# Reading a nanobody's interface with YxiS

The starting design is a 121-residue nanobody that sits against helices of YxiS, a protein from Bacillales.

Target sequence: MEYESREDFIIKKYQQDEETMVRVFVQWCVNHKIDPLALYTAAYPSQAENQLLKTAMEETEAFEYDIGGDVLLEVLQSFGNDDLAFEVANAMEKLPREE

Starting nanobody: QVQLQESGGGVVGPGGSLRLACAFSGRIFSLAIVAWFRQTPGEERDFVAAIHVVLLTTSYGDFVEGRFTITRDNAKNTVNLQMNFLKPEDTADYYCAAVRRSRGGGLIIYWGQGTQVTVSS

Folding the sequences together gives this model.
């Protein structure tokens, strides 16, 4: 399908950024030895399997890059994923402190 | 509500440069994407560039060919479009668009009033 409207380009950009958001979320989880599916299921218990999440989990290795938890929260909130951001915040509270 | 104001348009010779700015303000912090479009008389608006305001990921229309750069200026709360090596074909009204997610899950697009760019010999 060819997209010719200006709204179609914005929708495509948003969808591409959603994929990036999912990969950033998975990277943070893997870096901290957290199961991304566990947090996703806690946030969205009645939702079907998320194929973007599944693919990201299969393709992500620990420490391909670092990301701060605060940046991840901001990213999730920019997509309206407040429930997942809440689960991430809870997981952050349980992480060891590096002081 | 998001308010948009474009600036930086004008007249320039071929090969010249212009820097457009889109200033946005309002009470909504859930902005996701700011984009630039352009329009010539009698045609639909054409996609120029977009940036996600948090991720800072970018995309460009094919005709840009590396000549334009979209960036976010956090201090000024603007999104800027640096336009280099301008051609007469780049003559158009340039519009800023801001995109946020509605509570219903769809996207809401706010449009600016536009700024004219004229590339003439």
């Amino acid at each position: 399908m060819e997209y010719e409207s200006r709204e179609d380009f914005i929708i495509k950009k948003y969808q591409q950024d959603e994929e990036t958001m999912v990969r950033v979320f998975v990277q943070w989880c893997v870096n901290h030895k957290i199961d991304p599916l566990a947090l996703y299921t806690a946030a969205y218990p009645s939702q079907a399997e998320n194929q973007l999440l599944k693919t990201a989990m299969e393709e992500t290795e620990a420490f391909e890059y670092d990301i701060g938890g605060d940046v991840l929260l901001e990213v999730l909130q920019s997509f309206g994923n407040d429930d997942l951001a809440f689960e991430v915040a809870n997981a952050m509270e349980k992480l060891p402190r590096e002081e | 509500q998001v308010q948009l104001q474009e600036s930086g348009g004008g007249v320039v010779g071929p090969g010249g440069s212009l820097r457009l700015a889109c200033a946005f303000s309002g009470r909504i912090f859930s902005l996701a994407i700011v984009a630039w479009f352009r329009q010539t008389p009698g045609e639909e608006r054409d996609f120029v560039a977009a940036i996600h305001v948090v991720l800072l990921t970018t995309s460009y229309g094919d005709f840009v060919e590396g000549r334009f750069t979209i960036t976010r200026d956090n201090a000024k709360n603007t999104v800027n479009l640096q336009m280099n090596f301008l051609k007469p074909e780049d003559t158009a009204d340039y519009y800023c668009a801001a995109v946020r997610r509605s509570r219903g899950g769809g996207l809401i697009i706010y449009w600016g009033q536009g700024t004219q760019v004229t590339v003439s010999s």

Numbering runs sequentially along each chain, with no antibody scheme. The binder's CDR1 rests on the target's Lys13 and Tyr14, CDR2 reaches from Lys13 and Asp17 to the helix carrying Val75 and Ser78, and CDR3 covers Ile10, Ile11 and Tyr14. Framework residues meet the target's Arg6, Phe9 and Ile10.

Nothing here is measured in a lab: every structure and every effect comes from a prediction model. Each variant carries swaps in the binder and is compared with the running best, initially the starting design.

## Around the target's Lys13 and Tyr14

Q: What happens when L31Y, A32M, T57Y and I109L come together?

A: Predicted affinity is far lower, and the model cannot place the binder reliably. Binder Thr57 had hydrogen-bonded to the target's Lys13 and Asp17, and little Ala32 lay against target Tyr14. Bulkier replacements may crowd these spots, though no single swap can be blamed.

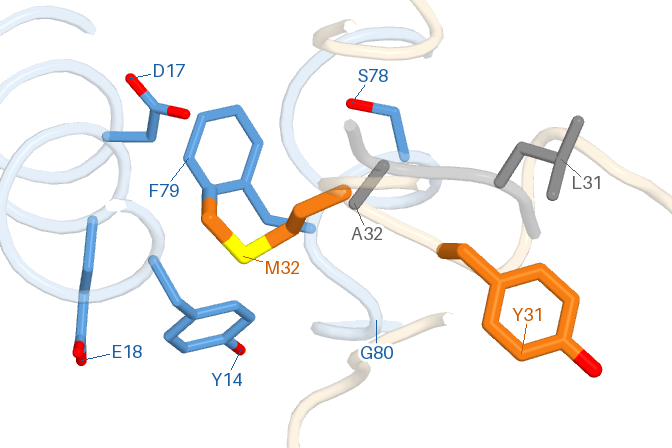
A32M and L31Y near target Tyr14, Ser78 and Phe79, with old side chains gray, new ones orange and target residues blue. Here and below, any dashes link polar atoms that lie close in one sampled model; the text goes by what most predictions agree on, which may be fewer bonds.

Q: How do two conservative swaps, I33V and I51L, fare?

A: The calculation disfavors them. Binder Val33 keeps the target's Lys13 and Tyr14 and adds Ile10, but binder Phe37 loses that same isoleucine, and position 51 gives up its faint touch on Lys13. These small shifts offer no clear cause.

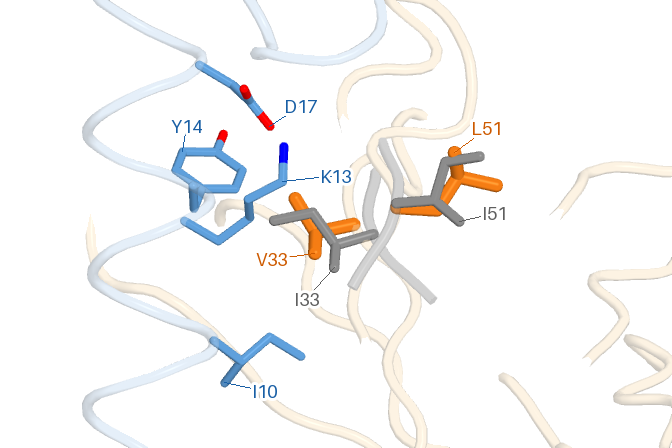
I33V and I51L with target Ile10, Lys13 and Tyr14.

Q: And F29R alone, in CDR1?

A: It is predicted to strengthen binding and becomes the running best. Neither side chain holds a steady contact with the target, so contacts do not explain the gain. Arginine may simply suit the surroundings of an acidic target.

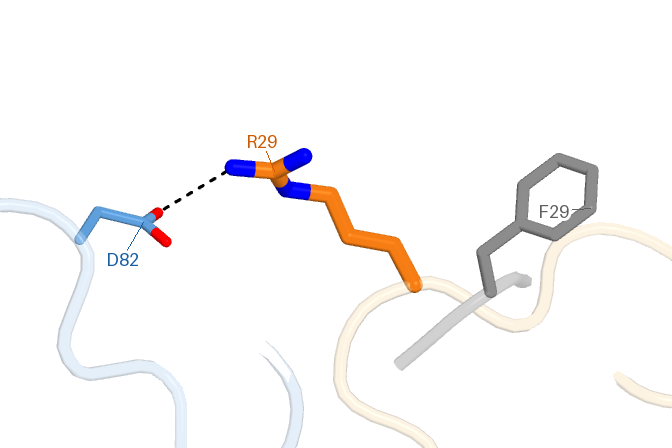
F29R with target Asp82.

Q: What about R29S, V54I, R101H and L107M?

A: This variant is less likely to bind, by the model. Binder His101 keeps a hydrogen bond to target Tyr14 and reaches Phe79 and Gly80, but lacks arginine's salt bridge to Glu18. Binder Ala32 also loses target Tyr14. Undoing the helpful Arg29 may contribute.

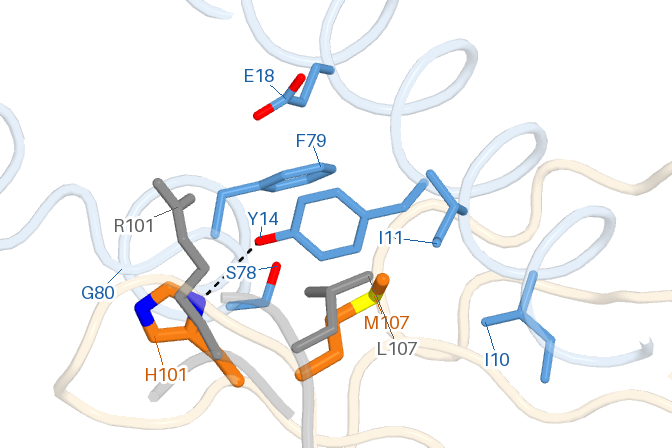
R101H and L107M with target Ile10, Tyr14, Glu18 and Phe79.

Q: Where do I33F and S59D lead?

A: Predicted affinity is lower. Binder Asp59 forms a salt bridge with target Lys13 and Phe33 adds contact with target Ile10, while binder His52 loses its hydrogen bond to target Ser78. A new charge pair does not guarantee a better interface.

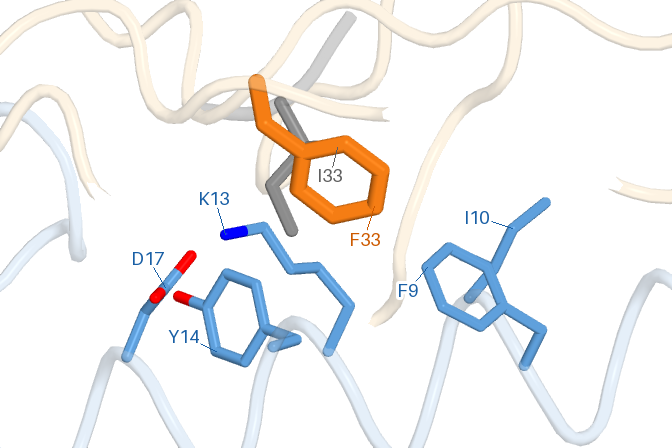
I33F with target Ile10, Lys13 and Tyr14.

## CDR2 and the neighboring loops

Q: What do V53P and V54I do in CDR2?

A: The pair is predicted to bind better and is carried forward. Binder Pro53 has no steady target contact, and Ile54 lies on the target's Glu74 and Val75 as valine did. Proline may stiffen the loop while isoleucine fills more space. Binder Ile33 gains target Ile10, and the improvement comes even though binder Leu55 leaves target Asp17 and binder Arg101 loses its salt bridge.

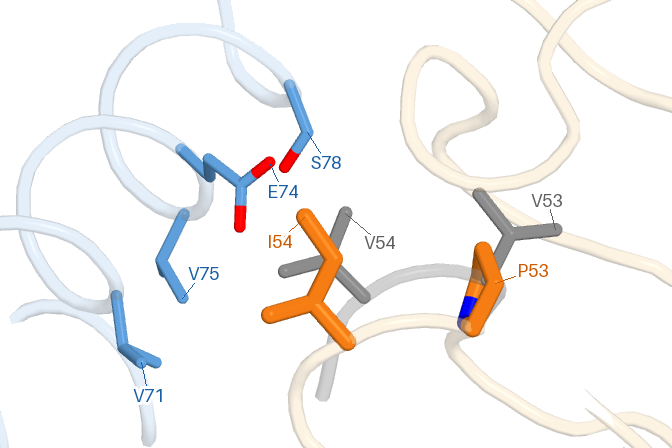
V53P and V54I with target Val71, Glu74, Val75 and Ser78.

Q: How does the model treat I33L, I54R, L55R and V99T?

A: It strongly disfavors them and finds no dependable pose. Binder Leu55 had nestled among the target's Thr20, Val75 and Phe79, and binder Val99 against target Ile10. Charged or polar groups plausibly suit these largely greasy surfaces poorly.

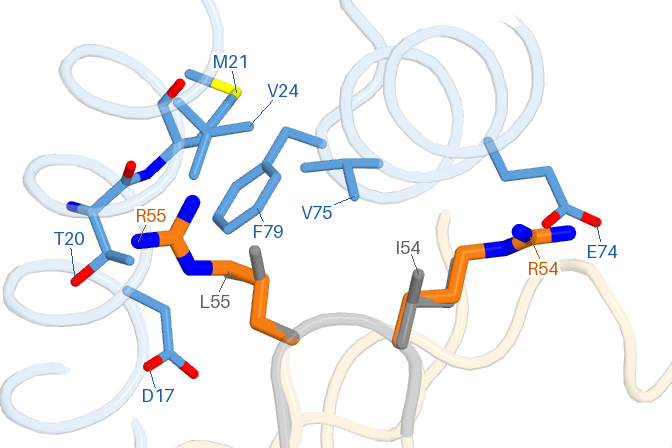
I54R and L55R, laid onto the earlier design's pose, with target Thr20, Glu74, Val75 and Phe79.

Q: What comes of I28T, L31I, S102G and I109F?

A: Predicted affinity rises, and all four join the running best. Binder Phe109 covers target Ile10 with a broader side chain, Ile31 only grazes target Ser78, and positions 28 and 102 have no steady contact. Binder Arg29 gains a backbone-to-backbone hydrogen bond with target Ser78, binder Phe47 reaches target Ile10, and binder Arg101 settles against target Tyr14. Binder Arg45 is no longer close to the like-charged target Arg6. The credit belongs to the group.

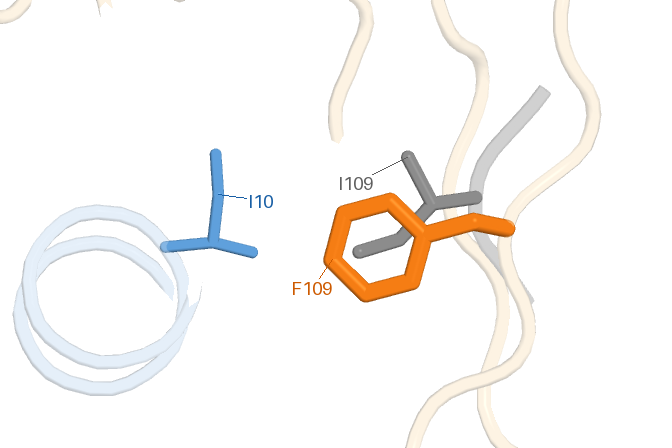
I109F with target Ile10.

Q: What if A32N is paired with H52R?

A: Binding is predicted to weaken greatly, with no trustworthy pose. Binder His52 had fitted against the target's Asp17 and Phe79 while hydrogen-bonding to Ser78. Arginine may be too long there, or asparagine too large for binder Ala32's place on target Tyr14.

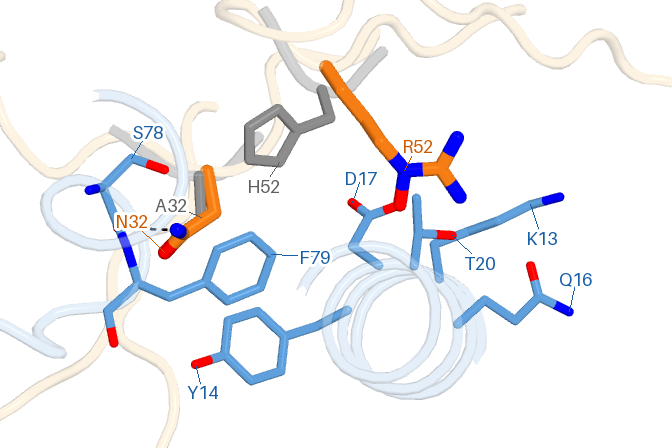
A32N and H52R with target Tyr14, Asp17, Ser78 and Phe79.

## CDR1 and the center of the interface

Q: How do I31T, I33Y, I54W and S59R work out?

A: The variant is far less likely to bind, by the model. Binder Tyr33 gains a hydrogen bond to target Asp17, but Trp54 trades target Val75 for Val71. Binder Phe37 and Phe47 both lose target Ile10, and binder Arg29 loses its backbone bond. The larger side chains may unseat the binder.

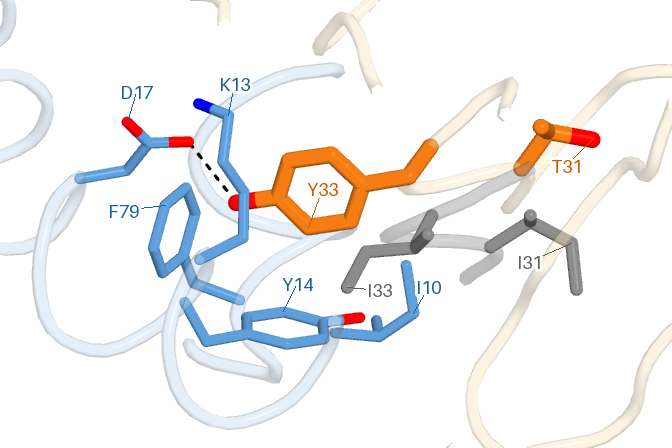
I31T and I33Y with target Ile10, Lys13, Tyr14 and Asp17.

Q: And R29H with A50E?

A: Predicted affinity drops sharply. Binder Glu50 puts negative charge near target Asp17, where alanine had rested on Lys13, and binder Thr57 loses its hydrogen bonds to that lysine. Repulsion is a plausible cause, although binder His29 also lacks the backbone bond to target Ser78.

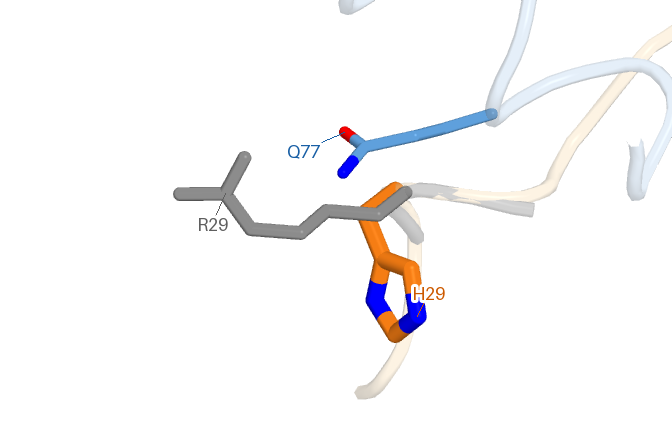
R29H with target Gln77.

Q: What does I31N do by itself?

A: It is predicted to bind far worse. Both side chains only brush the target, yet the binder's Arg29, Ala32 and Phe47 lose their holds on the target's Ser78, Tyr14 and Ile10, respectively. Isoleucine may support the shape of CDR1 in a way asparagine cannot.

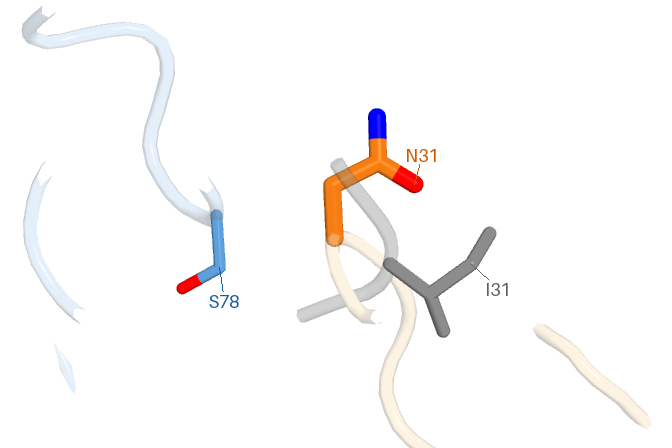
I31N with target Ser78.

Q: Now take I33L alone: what follows?

A: The calculation disfavors it. Leucine meets the same target residues, Ile10, Lys13 and Tyr14, but binder Ala50 loses target Lys13. The two isomers differ only in branching, so exact shape seems to matter.

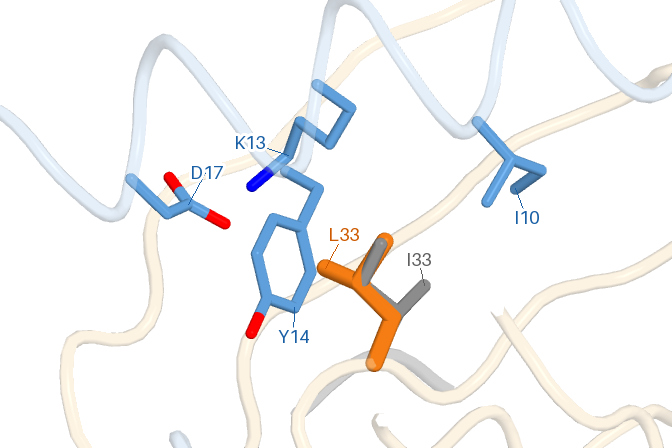
I33L with target Ile10, Lys13 and Tyr14.

## The rim and CDR3

Q: What is the effect of S30E and L55M?

A: Predicted affinity is about the same, so the running best stays. Binder Met55 keeps leucine's partners and adds the target's Asp17 and Met21, while binder Glu30 sits near the like-charged target Asp82. A gain and a cost may cancel, or both may be negligible.

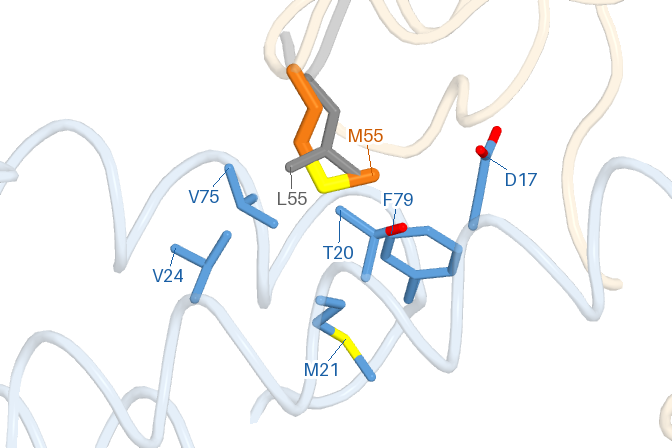
L55M with target Asp17, Thr20, Met21, Val75 and Phe79.

Q: How does L107K fare in CDR3?

A: It is predicted to weaken binding. Binder Leu107 covered the target's Ile11 and Tyr14, whereas lysine keeps only Tyr14. Binder Arg29's backbone bond and Phe47's contact with target Ile10 also go. This patch appears to prefer a nonpolar partner.

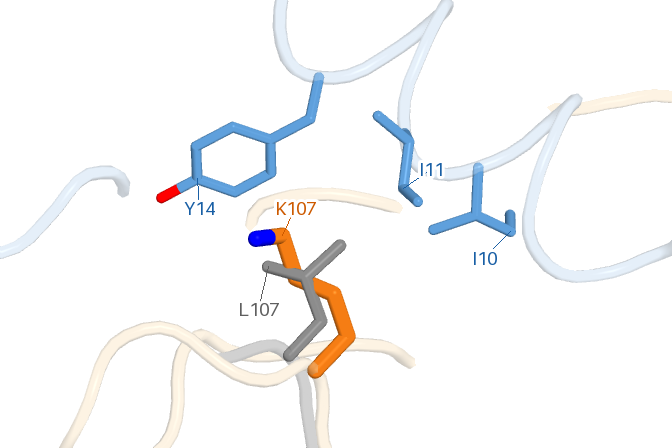
L107K with target Ile10, Ile11 and Tyr14.

Q: What about R101Y?

A: The variant is much less likely to bind, by the model. Binder Tyr101 still lies on target Tyr14 but lacks arginine's hydrogen bond to it, and binder Arg29 loses its bond to target Ser78. The large ring may fit awkwardly and shift the loops.

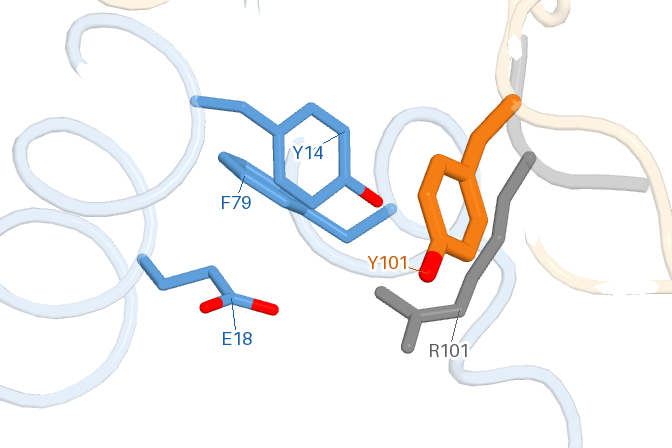
R101Y with target Tyr14, Glu18 and Phe79.

Q: What happens with S30A and I54V?

A: Predicted affinity is lower. Both positions keep their target neighbors, but binder Arg29's backbone bond to target Ser78 disappears. Either a change in CDR1 or thinner packing on target Val75 could be responsible.

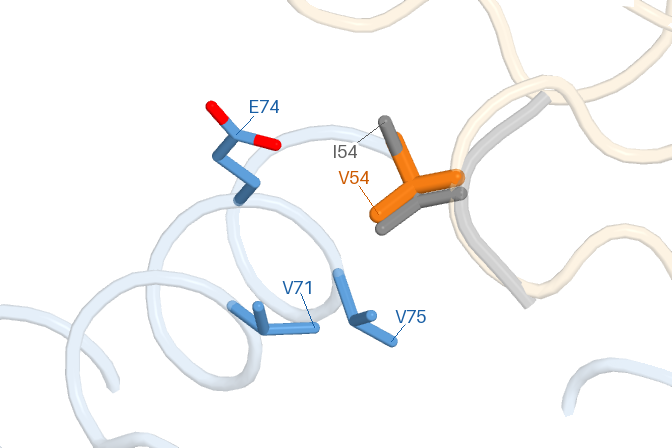
I54V with target Val71, Glu74 and Val75.

Q: And I51V?

A: The calculation is essentially indifferent, and Ile51 stays. Either side chain only skims target Lys13, so removing one carbon changes little at the interface.

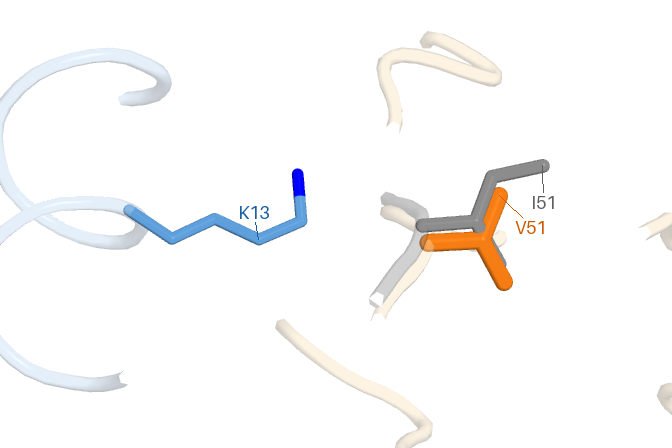
I51V with target Lys13.

Q: What do R101P and F109Y do together?

A: Predicted binding is about level, and neither swap is kept. Binder Tyr109 covers target Ile10 as phenylalanine did. Binder Pro101 gives up target Tyr14, hydrogen bond included, and rests on Phe79. That bond therefore seems dispensable here, which suggests that its loss alone does not explain R101Y.

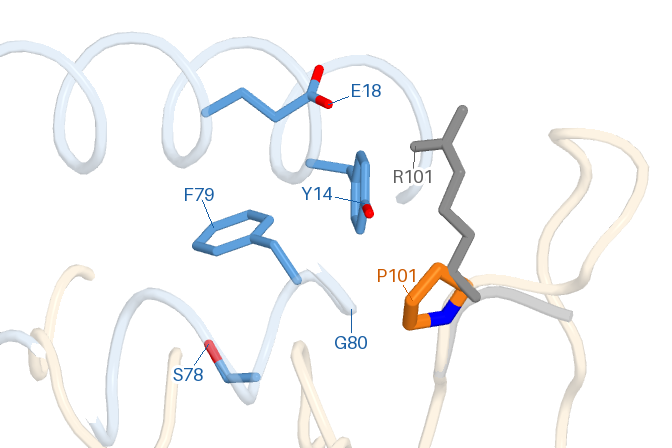
R101P with target Tyr14, Glu18 and Phe79.

## The whole interface

The best design overall carries I28T, F29R, L31I, V53P, V54I, S102G and I109F. It is predicted to bind far better than the start, and the model is confident of its interface.

Final nanobody: QVQLQESGGGVVGPGGSLRLACAFSGRTRSIAIVAWFRQTPGEERDFVAAIHPILLTTSYGDFVEGRFTITRDNAKNTVNLQMNFLKPEDTADYYCAAVRRGRGGGLIFYWGQGTQVTVSS

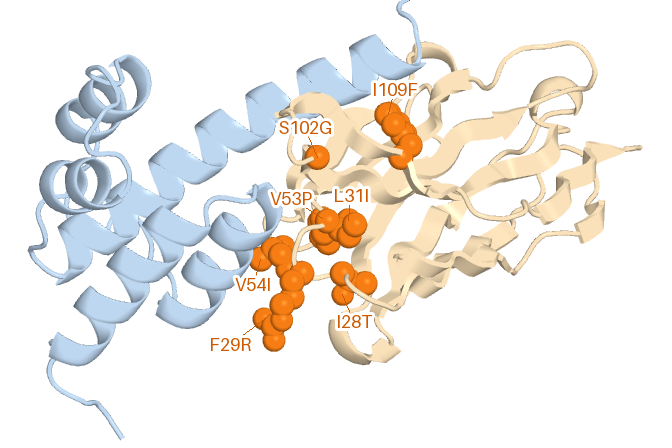
The final complex, with the target pale blue, the binder pale orange and side chains that differ from the start as orange spheres.

The predictions favor nonpolar cover for the target's Ile10, Ile11 and Tyr14. Binder Ala32, Ile33, Val99, Leu107 and an aromatic residue at 109 supply it, helped by framework Phe37 and Phe47. Isoleucine is the favored shape at 33. Near the target's Val75 and Phe79, the favored designs have medium-sized hydrophobic residues: Ile54 after Pro53, and leucine or perhaps methionine at 55.

Polar contacts run between these patches. Binder His52 bonds to target Ser78, and binder Thr57 to target Lys13 and Asp17, with small Ala50 nearby. At the edge, the predictions favor binder Arg29 and Ile31, and many disfavored variants lose the backbone bond from position 29 to target Ser78. Binder position 101 takes arginine, or proline when paired with Tyr109.

Single swaps argue against asparagine at 31, leucine at 33, tyrosine at 101 and lysine at 107. Grouped swaps add more tentative warnings against an acid at 50, larger residues at 32, 52 or 57, and arginines at 54 and 55. An extra salt bridge or hydrogen bond is not enough in these predictions when the existing fit suffers.